Sequence changes in a minibinder designed against a DUF83 domain-containing protein

The target, a DUF83 domain-containing protein, had the sequence: MSRLLNILYNYEIVSQNDTKTIWVTELSRCLRRSYLMRKEGKTKVGLNEAMKMHIGTGLHMRLQSLLRKHGFETEVRVQRKTALGFQIVGRIDVYDKEENTIYELKYTHNDKLDSVRLNNYLRQLNYYIEMANAMKGYLVIVHADGSVEEIKRDWAETDLEKRTNAYGIYVDENILPPRKNRPDAECIECPFYNFCWGNRNGVRQ

The starting design, a minibinder of 74 residues, had the sequence: SEEAKEERKAQLEFIKLYKEVKELEENGEESDDEEVKEVRALMDELDEDDFDDGQDRALAIFDKYYKRKKKKRK

Co-folded model of the target and the binder:
């Protein structure tokens, strides 16, 4: 493998080390994955996932730069504290102050987004809408063929505080969150797939 | 607040009980512990197929557990 590819494929996700600070991106997906990544501190992703993350980051930077020129705010921090003392922190991709509207930008290689990832993206959007007291928000999905989808959500109360408290306790008390009952599309791409599903005996029970 | 402290304690107790129930299920074992039995019964009430993932189900089970625990204190 060339030196260029070795550099590009060396992608690590750095996790928050303050056990009382919890990111919306941790809450929006499998809590067990988020817990394991946090306990590792730095998680090296697979080679194909590294390139997907570079592409997604590039899209975000380019589109956000353009939108800032048109008066949109980008990378907007929001935060909230739960009754149990956990600090929830998020970073909103795009905010339209004039319409009090959130836009969450996602890139996908797939022609059709699976229901698991779609639900995770919508959960993330719904949490941002609630936290920011936005009137509405859009999940904007950009596909590899250049097609774009929009999915609208209006402000609604969510399970944000309950899910934050549960995850916060898992992290704070060093308790592994429960595994899913069976692997799904999220598990297939998870760096901890073998930890969760690689049974020593290899026998389903 | 005092209510927050009680909720945190209850949630931690539930997390430990839920983990124990899942381990017993994997081993095909039963327990005489009344709280373990209660959590098992709540799991039976909430069909896995009604939830996108098991963590949403676990939150729903906790909700029922906590409501029952508050009722017993009163």
């Amino acid at each position: 493998m060339s030196r260029l590819l070795n550099i590009l494929y060396n992608y690590e996700i750095v996790s928050q080390n303050d056990t009382k600070t919890i990111w919306v991106t941790e809450l929006s997906r499998c809590l067990r994955r988020s817990y394991l990544m946090r306990k590792e501190g730095k998680t090296k992703v697979g080679l194909n996932e590294a390139m997907k993350m570079h592409i997604g980051t590039g899209l975000h930077m380019r589109l956000q730069s353009l939108l800032r020129k048109h008066g949109f705010e980008t990378e907007v921090r929001v935060q909230r504290k739960t009754a149990l003392g956990f600090q929830i922190v998020g970073r909103i991709d795009v905010y339209d102050k004039e319409e009090n509207t959130i836009y969450e930008l996602k890139y996908t290689h797939n022609d059709k987004l699976d229901s698991v990832r779609l639900n995770n993206y919508l959960r993330q959007l719904n949490y941002y809408i609630e936290m920011a007291n936005a009137m509405k928000g859009y999940l904007v999905i950009v596909h590899a063929d250049g097609s774009v989808e929009e999915i609208k959500r209006d402000w609604a109360e969510t399970d944000l505080e309950k899910r934050t408290n549960a995850y916060g306790i898992y992290v704070d008390e060093n308790i592994l969150p429960p595994r899913k009952n069976r692997p799904d599309a999220e598990c297939i791409e998870c760096p901890f797939y073998n930890f969760c599903w690689g049974n020593r005996n290899g026998v389903r029970q | 607040s005092e209510e927050a402290k009680e909720e945190r304690k209850a949630q931690l107790e539930f997390i430990k009980l839920y983990k124990e129930v899942k381990e017993l299920e994997e081993n095909g074992e039963e327990s005489d512990d009344e709280e373990v039995k209660e959590v098992r019964a709540l799991m039976d009430e909430l069909d896995e197929d009604d939830f996108d993932d098991g963590q949403d189900r676990a939150l729903a089970i906790f909700d029922k557990y906590y409501k029952r625990k508050k009722k017993k204190r009163k």

The site centred on a helical stretch of the target from K162 to E173 and the loop that followed it, from I175 to R182, with L31, L84 and R123 nearby. It combined the hydrophobic side chains of I169, Y170 and I175 with the acidic D172 and E173 and the basic R123, K162 and R163. The binder met this surface mainly through its first and third helices. All structures and outcomes described here are computational predictions, untested by experiment. Each variant was built on and compared with the best design so far, called the baseline.

The change L12K, in the binder's first helix, left the modelled interaction essentially unchanged. Leucine had rested against target E173, and lysine kept that contact while adding a salt bridge to it. Elsewhere, binder R8, Q11 and I15 lost their packing against target L84, N165 and I169, respectively, and binder K67 approached the similarly charged target K162. These shifts may have offset the salt bridge. The baseline stayed as it was.

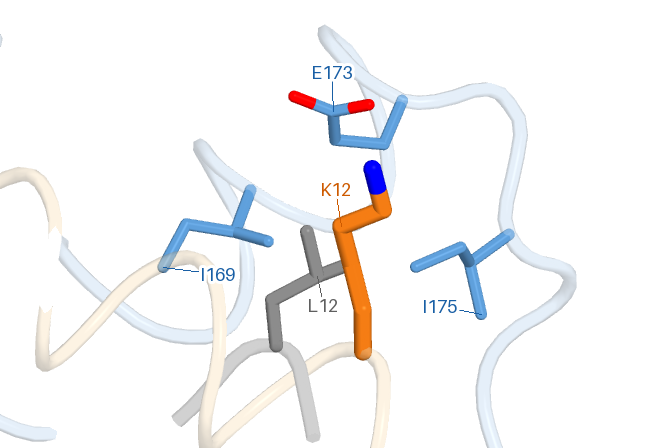
L12K beside target I169, E173 and I175, with the old side chain in gray, the new one in orange and target residues in blue. In every panel, a dashed line is a polar contact in that particular model; only those that persist from model to model count as bonds in the text.

With I15R, one turn further along, the modelled interaction became much weaker, and the change was discarded. Isoleucine had sat against target I169, Y170 and I175, whereas the arginine variant could not be placed reliably on the target. A long, charged side chain was probably a poor match for this hydrophobic patch.

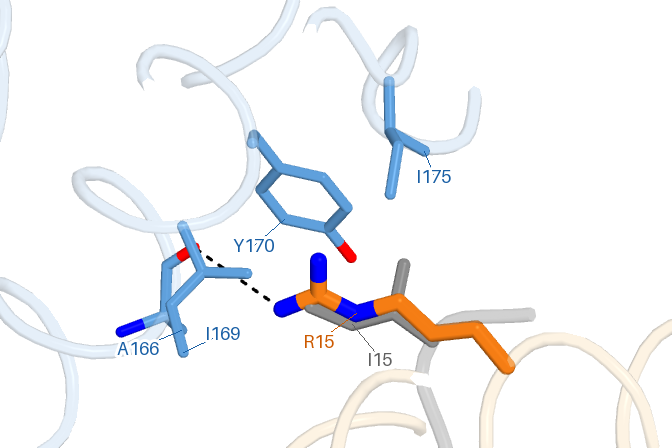
I15R with target A166, I169, Y170 and I175.

In the third helix, L59G weakened the modelled interaction. Leucine had lain against target R163, but glycine made no lasting contact, and binder Q11 also lost touch with target N165. Removing the side chain probably cost useful packing, and the flexibility of glycine may also have loosened the helix. Leucine was retained.

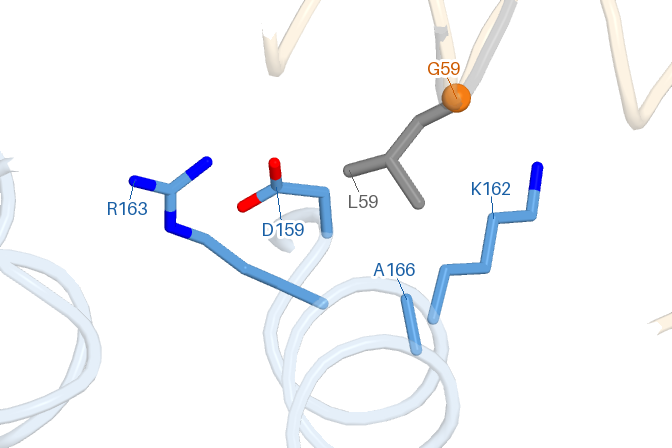
L59G with target D159, K162, R163 and A166.

The R8Q variant, altered in the first helix, had a weaker modelled interaction and was set aside. Arginine had formed salt bridges with target D172 and E173 and packed against L84 and I169, despite lying near the positive target K20. Glutamine instead hydrogen-bonded to target E161 and the backbone of A83 and L84, and touched A83, L84 and N165. Binder L12 and L59 gained some packing while Q11 lost some. The new contacts apparently did not compensate for leaving the acidic pair and I169.

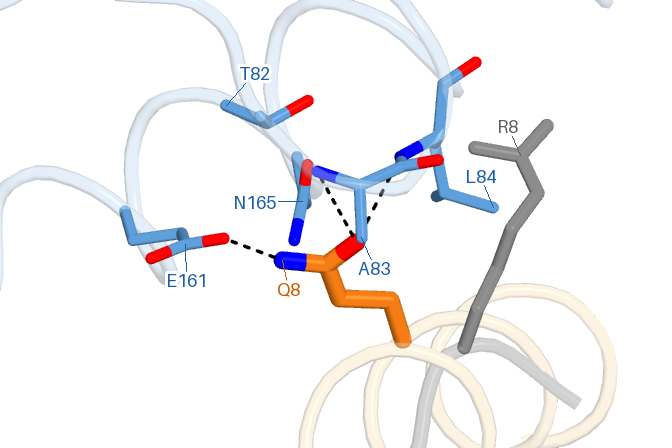
R8Q, with the old binder laid onto the new pose, beside target A83, L84, E161 and N165.

Q11G made the modelled interaction far weaker. In the baseline, this first-helix glutamine leaned on target N165 and I169, and without it no dependable binding arrangement emerged. Lost packing and a less stable helix were both plausible causes, and glutamine stayed.

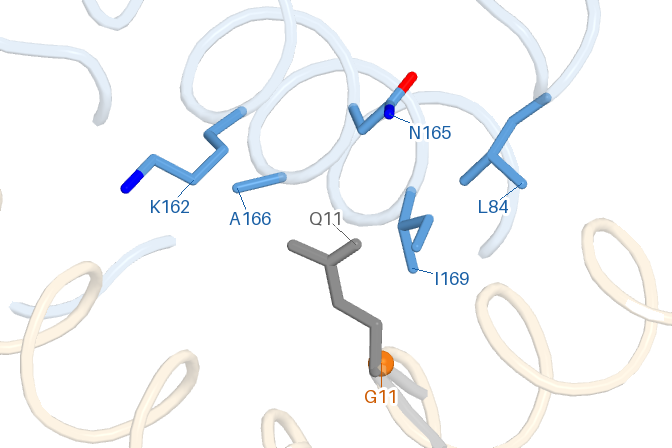
Q11G with target L84, K162, N165, A166 and I169.

The modelled interaction also weakened with L12F, which was not kept. Phenylalanine preserved the leucine's contact with target E173 and reached I169 as well, so the contacts alone did not explain the result. One possibility is that a rigid ring fitted this position less comfortably than the more flexible leucine or lysine.

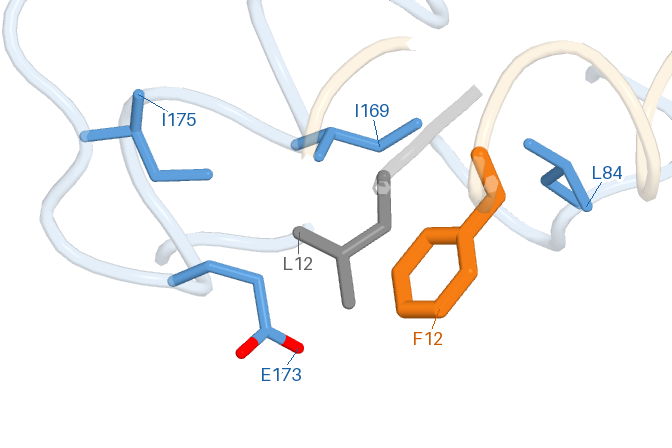
L12F with target L84, I169, E173 and I175.

D53R, in a binder loop, made no appreciable difference to the modelled interaction. Aspartate had only grazed target R123, R163 and K180, and arginine formed no persistent contact. The position seemed too loosely engaged in this baseline for even a charge reversal to matter, and aspartate remained.

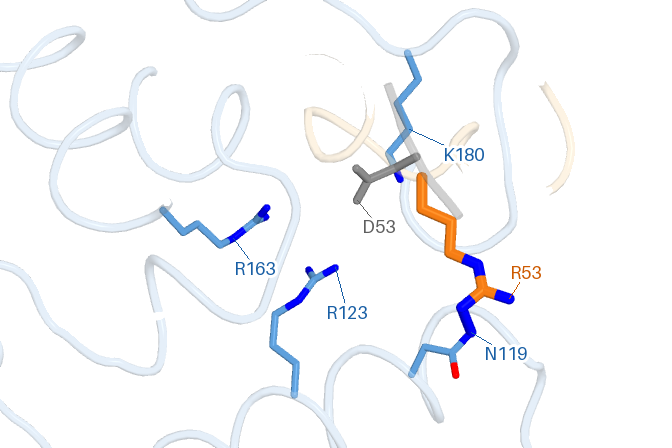
D53R with target N119, R123, R163 and K180.

The loop change D49E left the modelled interaction about as strong as before and was not adopted. Neither side chain held a stable contact with the target, so a slightly longer residue of the same charge presumably had little to affect.

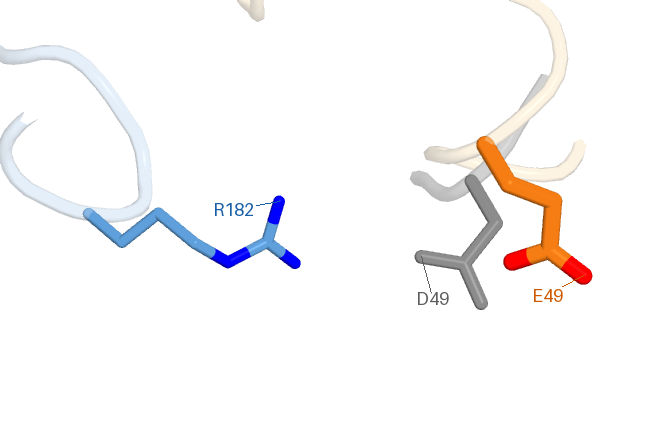
D49E with target R182.

Introducing D56W into the third helix gave a weaker modelled interaction. Aspartate had formed salt bridges with target R123 and R163, although it also lay near the acidic target D159. The placement of the tryptophan variant was uncertain, which suggested that a bulky, neutral ring was a poor substitute for an acid among these charged residues. The baseline was unchanged.

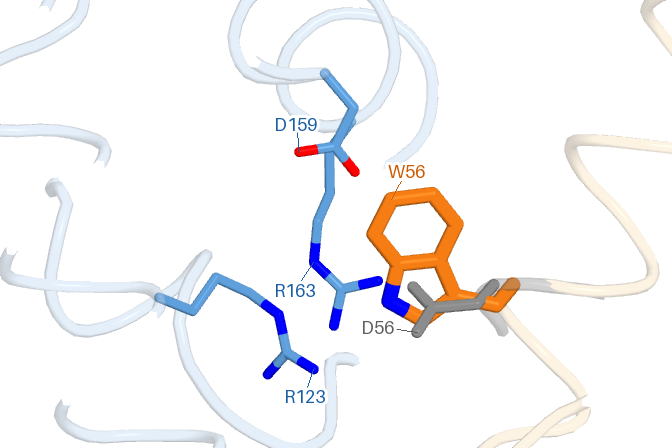
D56W with target R123, D159 and R163.

K16Y, in the first helix, strengthened the modelled interaction. Lysine had made no consistent contact, whereas tyrosine settled against target I175. The ring probably extended the hydrophobic contact around neighbouring binder I15, outweighing the loss of packing between binder Q11 and target N165. This variant became the baseline.

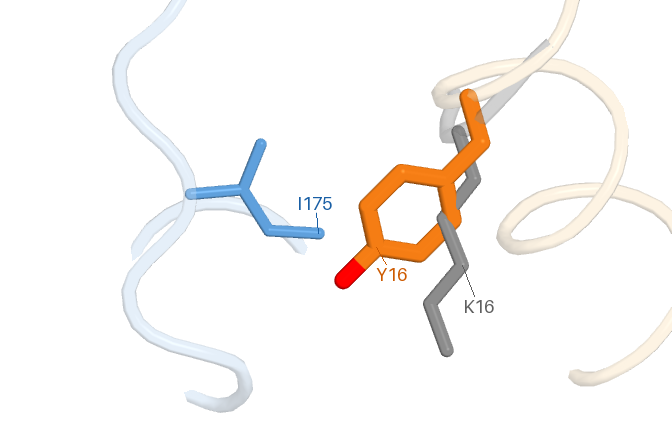
K16Y with target I175.

On that background, L12Y sharply weakened the modelled interaction and was rejected. Leucine had packed against target E173, but with tyrosine the binder had no well-defined position on the target. Together with L12F, this suggested that aromatic rings were unsuited to position 12. The larger loss could have reflected either the hydroxyl group or the presence of binder Y16 one turn away.

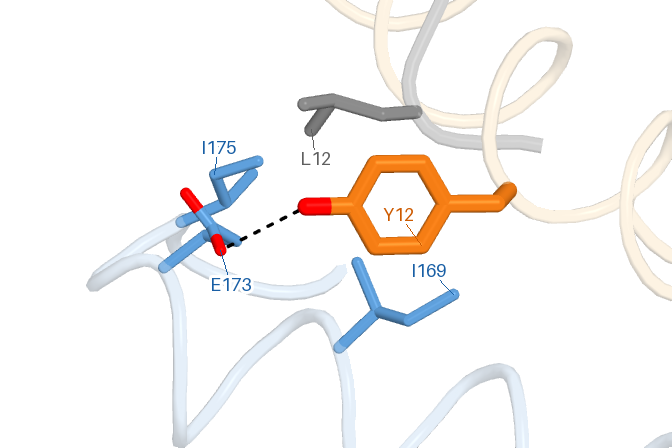
L12Y with target I169, E173 and I175.

The modelled interaction grew stronger with Q55W, in the third helix. Glutamine had hydrogen-bonded to the backbone of target L31 and P178 and touched L31, while tryptophan packed against target C30, L31 and K180. Binder E26 also gained a salt bridge to target R179. Meanwhile, binder D52 lost its hydrogen bond to target N119, and binder D56 lost both its salt bridge to target R123 and its unfavourable proximity to D159. The broad indole surface plausibly contributed more than the polar contacts given up. Q55W joined K16Y in the baseline.

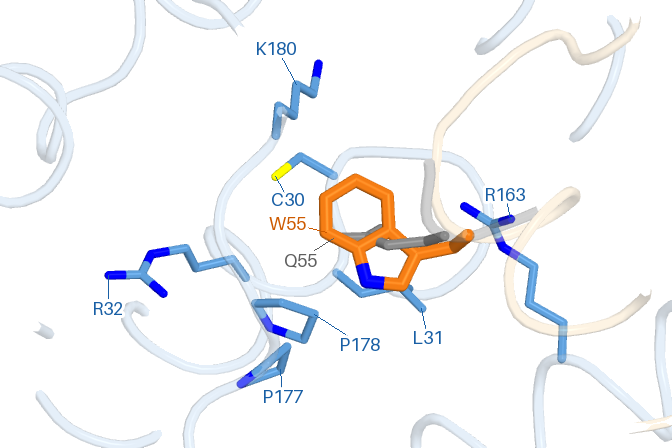
Q55W with target C30, L31, R163, P177, P178 and K180.

After E26Q, in the first helix, the modelled interaction was about the same. The recently formed salt bridge to target R179 gave way to glancing contact with R179 and K180. That bridge therefore seemed to contribute little, as is common when water competes for charged groups. The baseline kept glutamate.

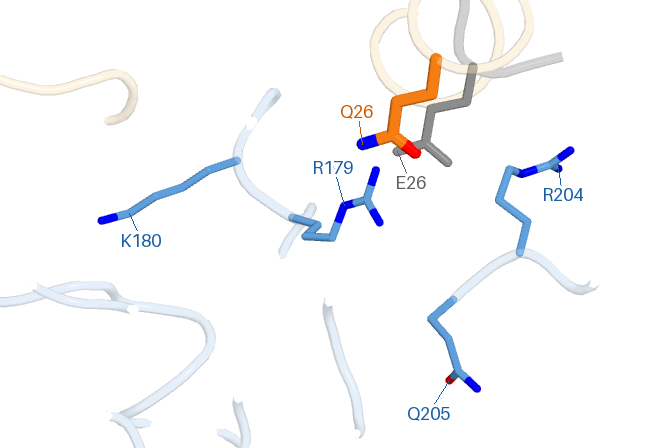
E26Q with target R179, K180, R204 and Q205.

I15L produced a much weaker modelled interaction and was dropped. Isoleucine had contacted target I169, Y170 and I175, but the leucine variant yielded no trustworthy complex. The two residues share their size and hydrophobic character and differ in where they branch. Taken with I15R, this implied that the patch selected for the shape of isoleucine as well as its nonpolar surface.

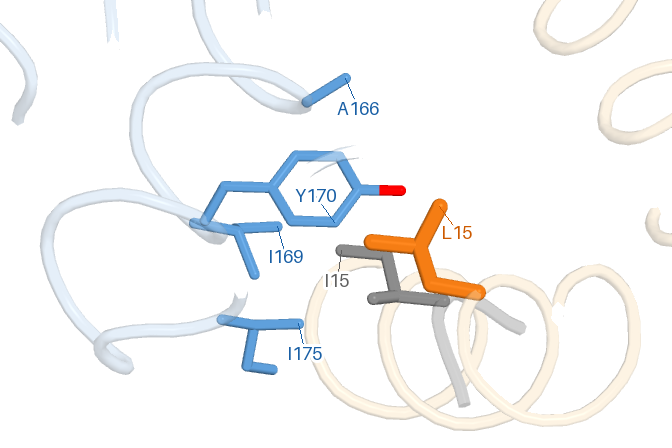
I15L with target A166, I169, Y170 and I175.

A variant combining R8Y in the first helix with D56E in the third strengthened the modelled interaction, and both changes were carried forward. Tyrosine kept the arginine's packing against target L84 and I169, extended it to F86 and E173, and replaced the salt bridges to D172 and E173 with hydrogen bonds. It also removed the positive charge near target K20, and binder L12 gained contact with target I169. At position 56, aspartate had by now only brushed target R163, and glutamate merely skimmed D159 and R163. The contacts pointed towards tyrosine, which, unlike glutamine, stayed engaged with the acidic pair, but neither change was tested alone and the gain could not be assigned to either.

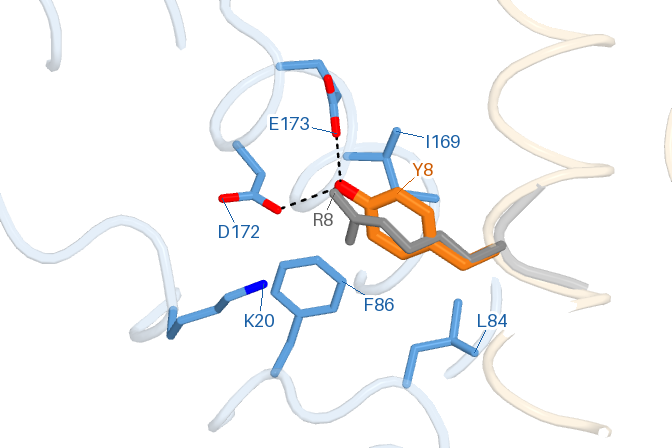
R8Y with target K20, L84, F86, I169, D172 and E173.

The best design overall carried R8Y, K16Y, Q55W and D56E. Its modelled interaction was much stronger than that of the starting design, and its interface was predicted with confidence.

Its sequence was: SEEAKEEYKAQLEFIYLYKEVKELEENGEESDDEEVKEVRALMDELDEDDFDDGWERALAIFDKYYKRKKKKRK

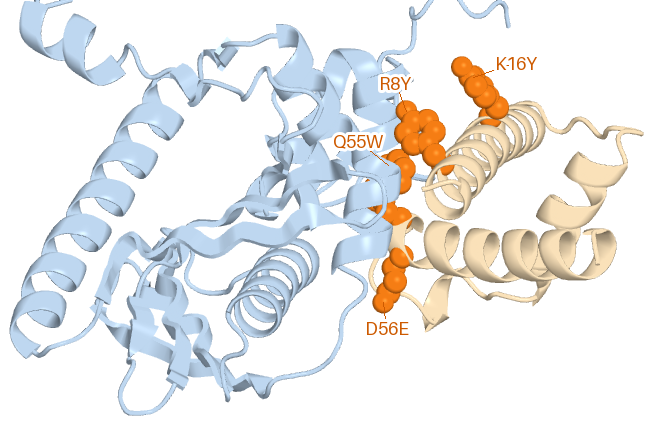
The whole final complex, with the target in pale blue, the binder in pale orange and side chains that differ from the start as orange spheres.

Overall, the predictions favoured a binder whose first helix fitted closely over the target's hydrophobic surface. That meant isoleucine at position 15 against target I169, Y170 and I175, glutamine retained at 11, tyrosine at 16, and a nonaromatic residue such as leucine or lysine at 12. Position 8 appeared to need a side chain that packed against target L84 and I169 while bonding to D172 and E173. On the third helix, the predictions favoured leucine at 59 and tryptophan at 55, which in the final complex lay against target L31, R163, Y170, P177 and P178.

Around this core, binder E48, D53 and D63 ended in salt bridges with basic target residues, although their value was not established, and making or breaking a salt bridge at positions 12 or 26 had little predicted effect. The choices the predictions disfavoured were arginine or leucine at 15, glycine at 11 or 59, aromatic rings at 12, glutamine at 8 and tryptophan at 56.